The target is a bacterial protein of the nuclear transport factor 2 family, possibly a single domain of it.

Target sequence: MLTSDNLATDLIQHDPEIADGIASLRAALNEAQNGAPRIAHQKLHRVLAEGNFALCMIEGRRDGQHAGLFSLFRLADGKIVEHWTTCTPIPPRNEWKNDNGKF

The site combines a largely hydrophobic strand surface (including L44, V47, A49, F73, L75 and I80), a more polar stretch from H41 to K43, and a helix bearing L25, R26 and L29. A 94-residue minibinder meets it mainly through helices 1 and 4.

Starting binder: GLLALFVRFLRNVAQVDNNPEDGDKNIKEALEVARQAYEIAKEVLKKSGASKKKIRKARREYRRIKRKIKKSKSYEELQSILFQDVFLFFLSIN

Structure prediction before any mutation:
């Protein structure tokens, strides 16, 4: 299990708050904070795909903050094998300079 | 391909209608999205030669998700179930 015998990760993780592996991603998405999911997906607004990648533009909450959660997934053989997240806050509506928001 | 099925699943989640005056319709749409995700998961598991134990676990998780959808009280709860619970279910077939 060193190179081919090492514990190979089944998902390469790029979110610094989440460890490699499907189990770690599942645990992060199930984690509770103050009686609610720490990472909550409230609405999936758009999905874009190119090659083996899918980009999800998600409205949600992370650590109690209303946010845009842009998640990128790479698939291989019908499995999710790589994951990225960029999370940015959505400010209160009265601070917006446009009527379009993040989505 | 399986990527196309995954992308179609995600787009179906995105299109569940937010009509606060028709919660029964929203629940029916969410149940259909969950059913489609389960059918995809079964095909992936069968093609990969998955054990009977893994197939039974997938069926139990699908039944759990259906119960959560039927008990949903709001559109936001439905979206959360579809993206987090159904998506996590899809991850579990890896």
């Amino acid at each position: 299990m060193l190179t081919s015998d090492n514990l190979a990760t089944d998902l390469i993780q790029h979110d610094p708050e989440i460890a490699d592996g499907i189990a770690s991603l599942r645990a992060a998405l199930n984690e509770a904070q103050n009686g609610a999911p720490r990472i909550a997906h409230q609405k999936l607004h758009r999905v874009l795909a190119e090659g083996n990648f899918a980009l999800c533009m998600i409205e949600g909450r992370r650590d109690g903050q209303h946010a845009g959660l842009f998640s990128l997934f790479r698939l291989a053989d019908g499995k999710i094998v790589e994951h990225w997240t960029t999370c940015t806050p959505i400010p209160p509506r009265n601070e917006w300079k446009n009527d379009n928001g993040k989505f | 391909g399986l990527l196309a099925l995954f992308v179609r699943f995600l787009r179906n989640v995105a299109q569940v209608d937010n009509n606060p005056e028709d919660g029964d319709k929203n629940i029916k749409e969410a149940l259909e999205v969950a059913r489609q995700a389960y059918e995809i998961a079964k095909e992936v598991l069968k093609k990969s030669g998955a054990s009977k134990k893994k197939i039974r676990k997938a069926r139990r998780e699908y039944r759990r998700i259906k119960r959560k959808i039927k008990k949903s009280k709001s559109y936001e709860e439905l979206q959360s179930i579809l993206f987090q619970d159904v998506f996590l279910f899809f991850l579990s077939i890896n």

Every structure and binding outcome here is computed, and none is measured. Each mutant is made from the template, the best design so far, and compared with it. Substitution positions always refer to the binder.

Is the mutant with L to R at position 2, L to I at 3, L to H at 10 and F to Y at 87 better, worse or the same?

Result: Worse in predicted binding, with no reliable placement. Binder L10 normally rests on target L44, V47 and C56, where a polar histidine may fit poorly, but any of the substitutions could be responsible.

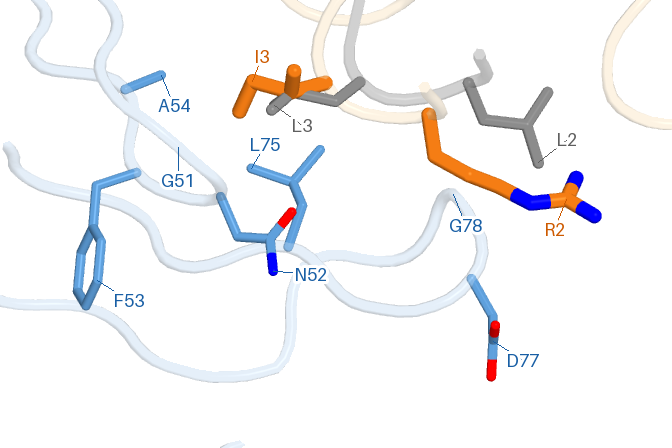
L to I at position 3 and L to R at 2 near target N52, L75 and G78, with old side chains gray, new ones orange and target residues blue. In every panel, a dashed line is a polar contact in that particular model; a bond that most other predictions lack is treated as absent in the text.

True or false: L to K at position 2, Q to A at 79, F to I at 87 and L to A at 91 together leave binding about equal?

Result: True, as modelled. Binder I87 only grazes target I80, where phenylalanine also reached L29 and F73. New contacts may compensate: binder K2 adds target D77, and binder A91 trades target L25 for I22 and I80. The template stays.

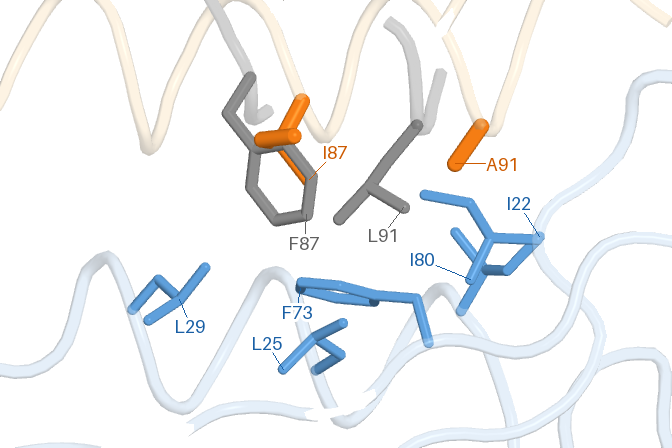
L to A at position 91 and F to I at 87 near target I22, L25, L29, F73 and I80.

Is L to W at position 2, with F to E at 83, S to K at 92 and N to D at 94, a gain, a loss or neutral?

Result: A predicted loss, with no dependable pose. Binder F83 lies against target H41, L44 and I58, and burying a charge there is one plausible cost.

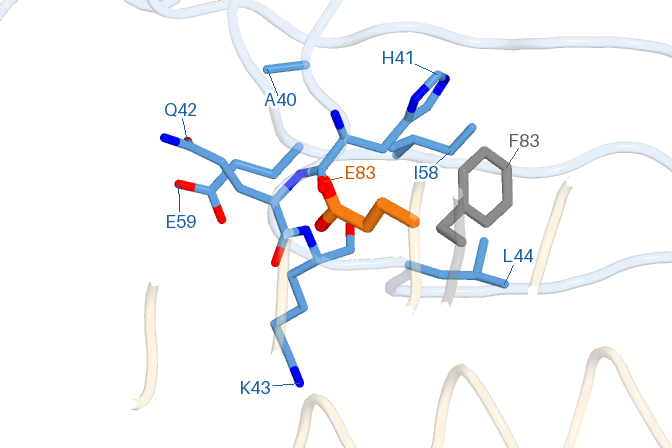
F to E at position 83, overlaid on the earlier pose, near target H41, L44 and I58.

Does Y to F at position 75 make binding tighter or looser?

Result: Neither; it is expected to bind about as well, so the template stays. Removing the hydroxyl ends a hydrogen bond to target K43. That bond appears dispensable, or is offset by new ones from binder Q84 and L91.

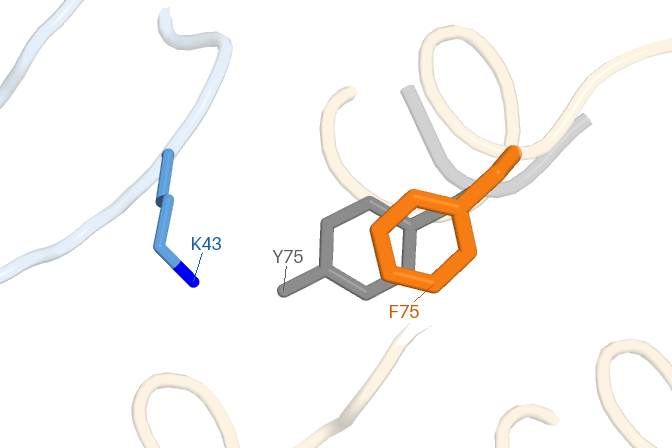
Y to F at position 75 beside target K43.

How do Q to W at position 79, F to K at 83 and Q to E at 84 affect recognition?

Result: Predicted recognition suffers, and the pose is uncertain. Position 83 again receives a charge, while the glutamines that hydrogen-bond to target L44, I39 and H41 are replaced. Their separate effects are unknown.

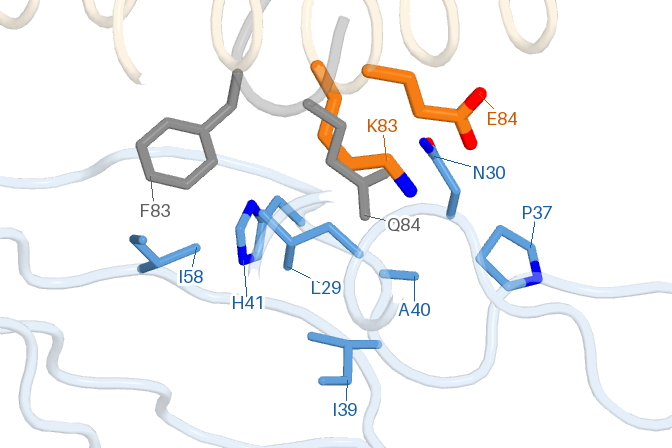
Q to E at position 84 and F to K at 83 near target I39, H41 and I58.

Is the mutant with Q to R at position 84, F to W at 87 and L to I at 91 better, worse or the same?

Result: Worse, by prediction, with no convincing complex. The original residues touch target H41, F73 and L25, respectively. The bulkier arginine and tryptophan may crowd this region.

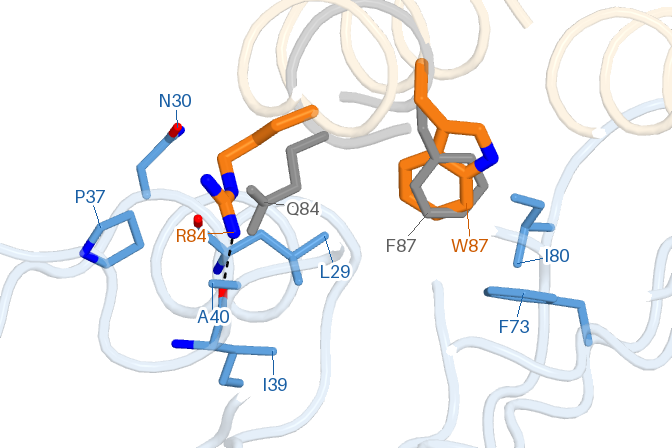
Q to R at position 84 and F to W at 87 near target L29, I39 and F73.

True or false: L to E at position 10, R to V at 11 and Q to M at 84 together leave binding about equal?

Result: False; modelled binding is worse and placement unreliable. A carboxylate at 10 would face hydrophobic target L44 and V47, a likely penalty, though it is not tested alone.

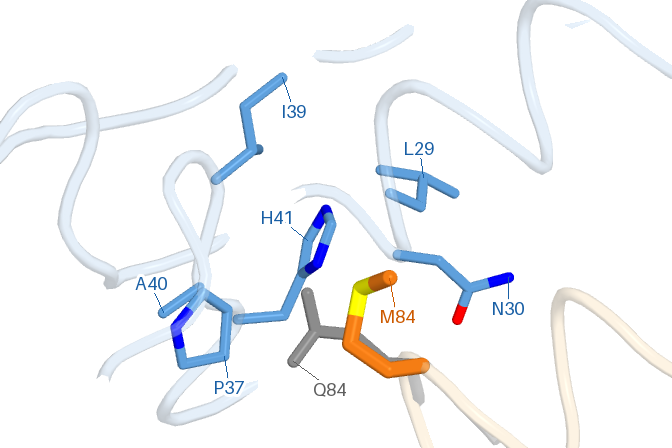
Q to M at position 84, overlaid on the earlier pose, near target I39, A40 and H41.

Is L to I at position 3, with F to Y at 6, R to V at 11 and L to V at 91, a gain, a loss or neutral?

Result: A computed loss, without a settled pose. A hydroxyl at 6 may sit badly against target L75 and I80, and the three beta-branched replacements are less suited to helices.

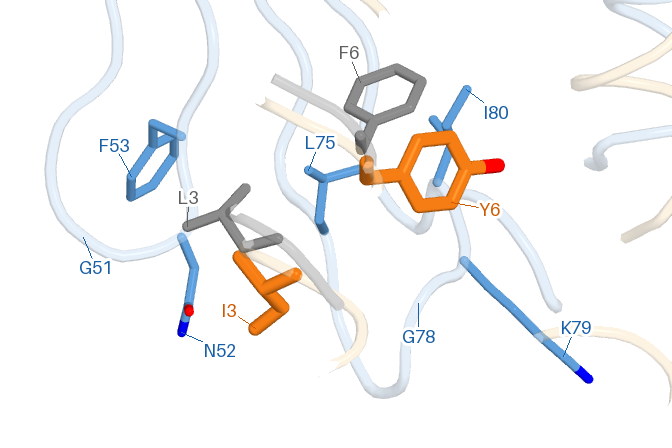
L to I at position 3 and F to Y at 6 near target N52, L75 and I80.

Does N to Q at position 18 make binding tighter or looser?

Result: Much tighter, as predicted, and this mutant becomes the template. Neither loop residue touches the target consistently. Elsewhere, binder F6 gains target A54 and F73, while hydrogen bonds to target K43 and L44 disappear. The contacts do not readily explain so large a gain.

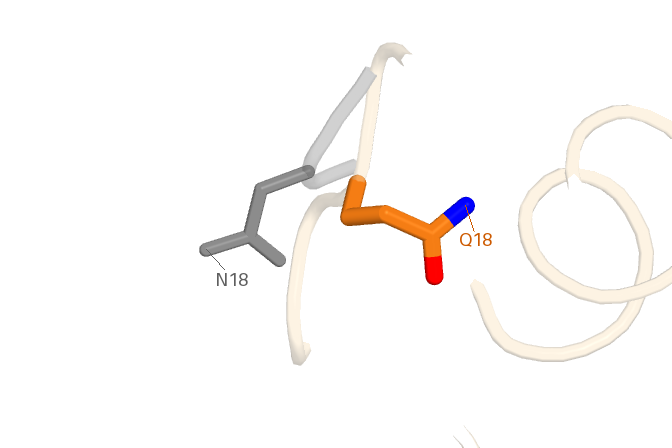
N to Q at position 18, with no target residue close enough to draw.

How do L to W at position 2, Q to T at 79, Q to M at 84 and N to V at 94 affect recognition?

Result: Predicted recognition suffers badly, leaving no trustworthy pose. In the template, binder Q84 hydrogen-bonds to the backbone of target L29, I39 and H41, and binder N94 to target K79 and I80. Losing these polar side chains may contribute.

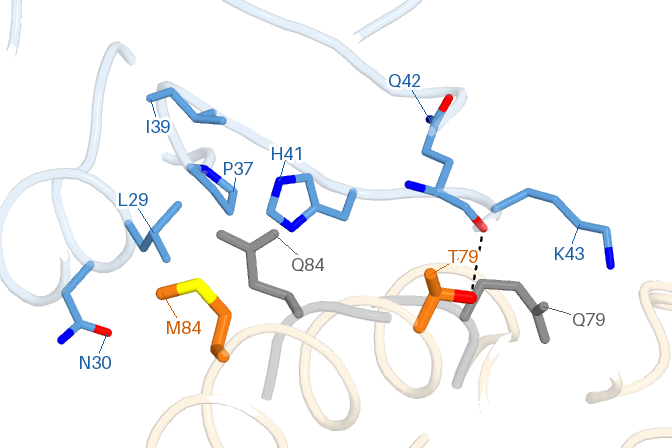
Q to M at position 84 and Q to T at 79 near target I39, H41 and Q42.

Is the mutant with L to F at position 3, F to Y at 83 and L to E at 88 better, worse or the same?

Result: Better in predicted binding, and all three carry forward. The larger ring of binder F3 keeps target N52 and L75 and adds A49, G51, F53 and A54. Binder E88 exchanges leucine's packing for a salt bridge with target R26, while binder Y83 keeps phenylalanine's contacts. Broader packing and charge pairing may both help.

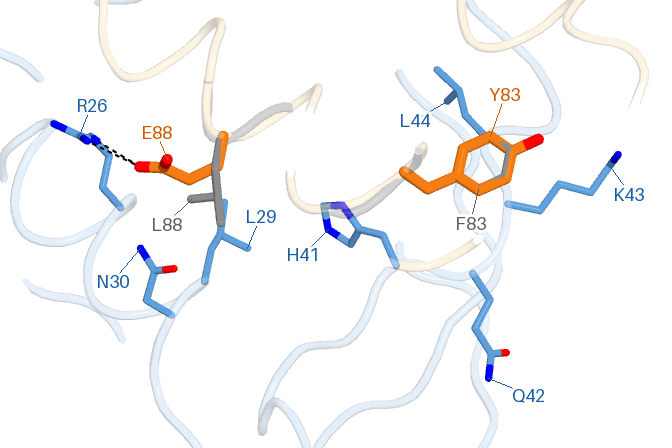
F to Y at position 83 and L to E at 88 near target R26, H41 and L44.

True or false: Q to V at position 79, S to N at 80 and S to G at 92 together leave binding about equal?

Result: False; expected binding is far worse, with no clear placement. The original residues only brush target H41, Q42 and R26, so lost contacts explain little. Valine and glycine may destabilize helix 4.

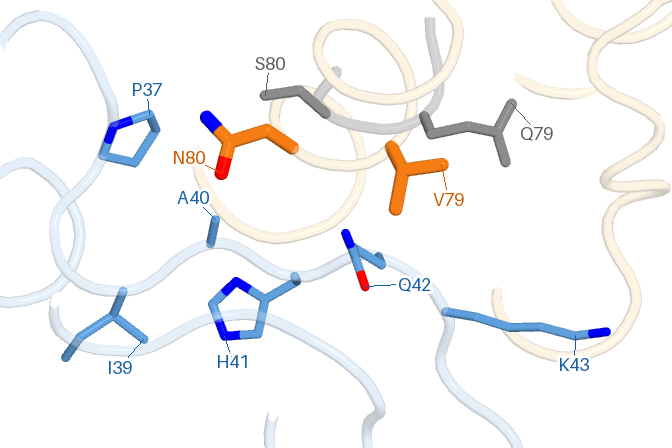
Q to V at position 79 and S to N at 80 near target H41, Q42 and K43.

Is D to S at position 17, with S to N at 80, Q to L at 84 and F to V at 87, a gain, a loss or neutral?

Result: A predicted gain, giving a new template. Binder N80 packs and hydrogen-bonds with target H41, which serine hardly reached. Binder L84 swaps hydrogen bonds for hydrophobic contact with target L29, binder V87 retains only target F73, and binder S17 makes no lasting contact. Asparagine at 80 also appears in the preceding mutant, so its neighbours probably matter.

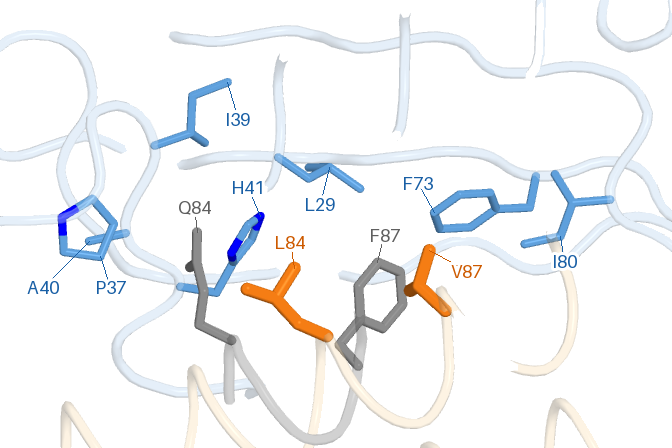
Q to L at position 84 and F to V at 87 near target L29, H41 and F73.

Does E to N at position 76 make binding tighter or looser?

Result: Much looser, by prediction. Binder E76 rests against target Q42, whereas the shorter, neutral asparagine meets target P37. This suggests a shifted pose, perhaps through lost reach or charge.

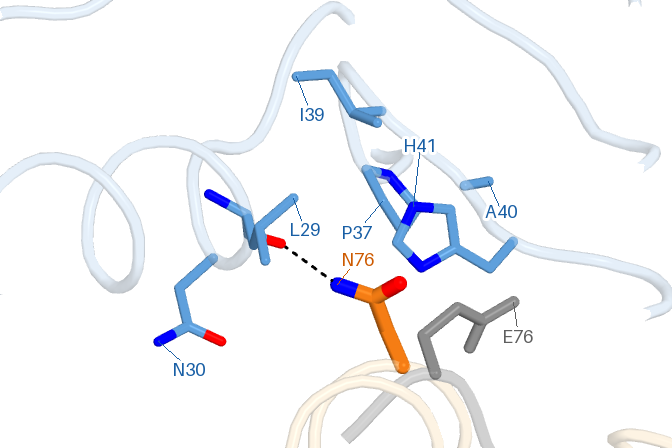
E to N at position 76, with the old binder overlaid on the new pose, near target P37, I39 and H41.

How does N to L at position 80 affect recognition?

Result: Modelled recognition suffers greatly. Leucine is similar in size but has no amide, and the hydrogen bonds to target H41 give way to a faint touch. Binder F3 also loses target A49 and A54, suggesting that N80 helps seat the whole binder.

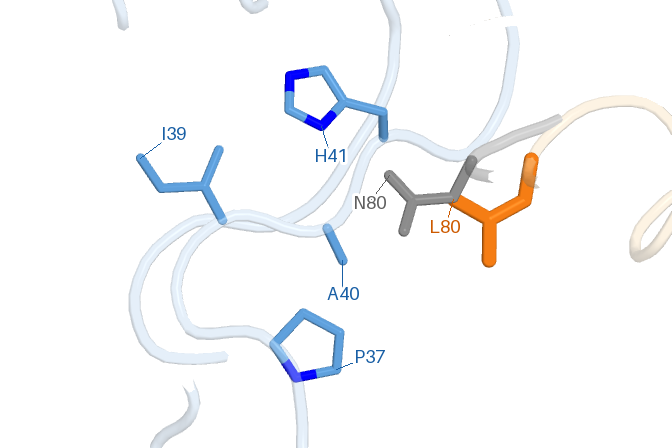
N to L at position 80 near target A40 and H41.

Is the mutant with F to S at position 6 better, worse or the same?

Result: Far worse in predicted binding, with no reliable pose. Binder F6 covers target A54, F73, L75 and I80, and a small polar serine probably leaves this hydrophobic patch unfilled.

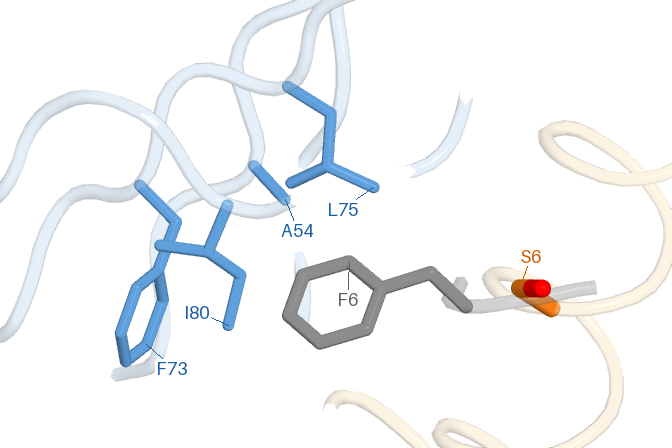
F to S at position 6, overlaid on the earlier pose, near target A54, F73, L75 and I80.

True or false: E to A at position 88 leaves binding about equal?

Result: False; computed binding is far worse. Alanine makes a backbone hydrogen bond to target R26 but loses glutamate's salt bridge and packing. This single substitution suggests that side-chain contact with R26 matters.

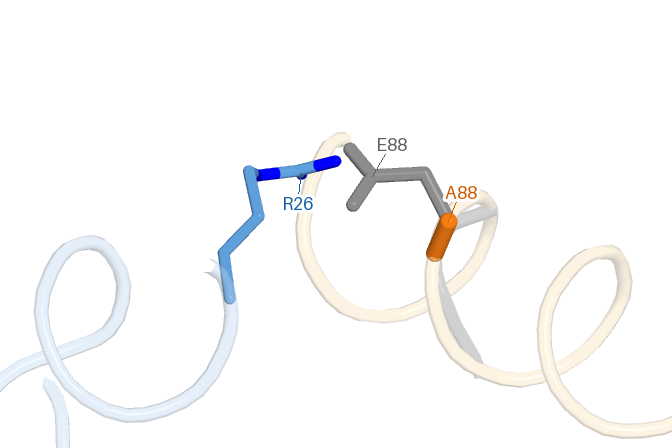
E to A at position 88 beside target R26.

Is A to V at position 14 a gain, a loss or neutral?

Result: Neutral, as predicted, so the template stays. Valine keeps target L44 and adds H45 and R46, while binder Y83 loses target C56. Extra contact here brings no evident benefit.

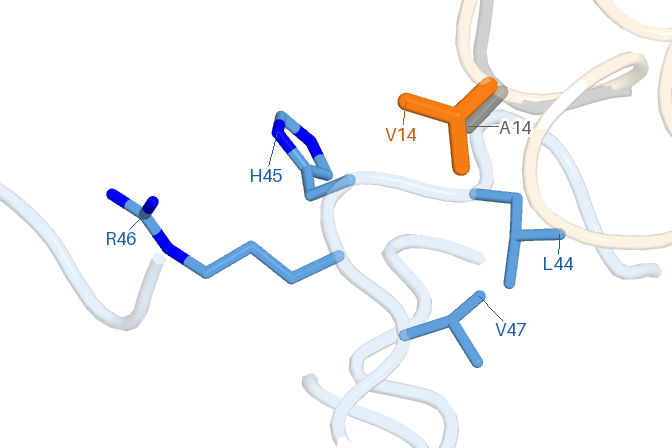
A to V at position 14 near target L44, H45 and R46.

The best design carries F3, S17, Q18, N80, Y83, L84, V87 and E88. Its modelled interface is confident, and its predicted binding is far better than the starting binder's.

Final binder: GLFALFVRFLRNVAQVSQNPEDGDKNIKEALEVARQAYEIAKEVLKKSGASKKKIRKARREYRRIKRKIKKSKSYEELQNILYLDVVEFFLSIN

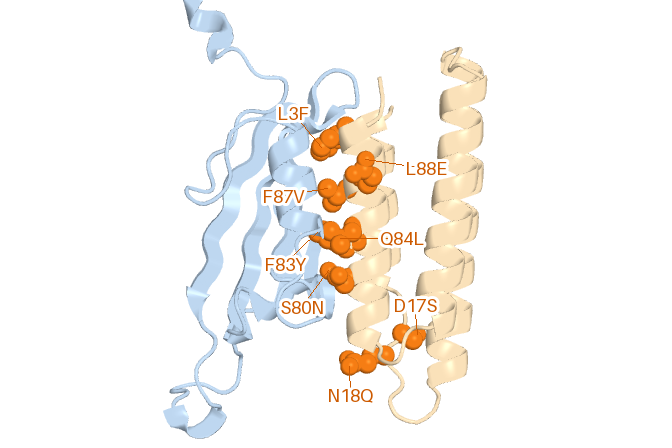
The final complex, with the target pale blue, the binder pale orange and side chains that differ from the start as orange spheres.

Against this target, the predictions favor hydrophobic side chains on helix 1: phenylalanine at binder position 6 over target F73, L75 and I80 and, less certainly, phenylalanine at 3 and leucine at 10. On helix 4 they favor glutamate at 76 by target Q42, asparagine at 80 for target H41, and glutamate at 88 for target R26. An aromatic ring at 83 and aliphatic residues at 84 and 87 suit the site, though these are tested only in combination. Glutamine at 18 helps without direct contact, while positions 14 and 75 tolerate modest changes. The predictions argue against a small polar residue at 6, against removing the polar partners of target H41 and R26, against shortening and neutralizing binder E76 and, more tentatively, against charges at 10 or 83.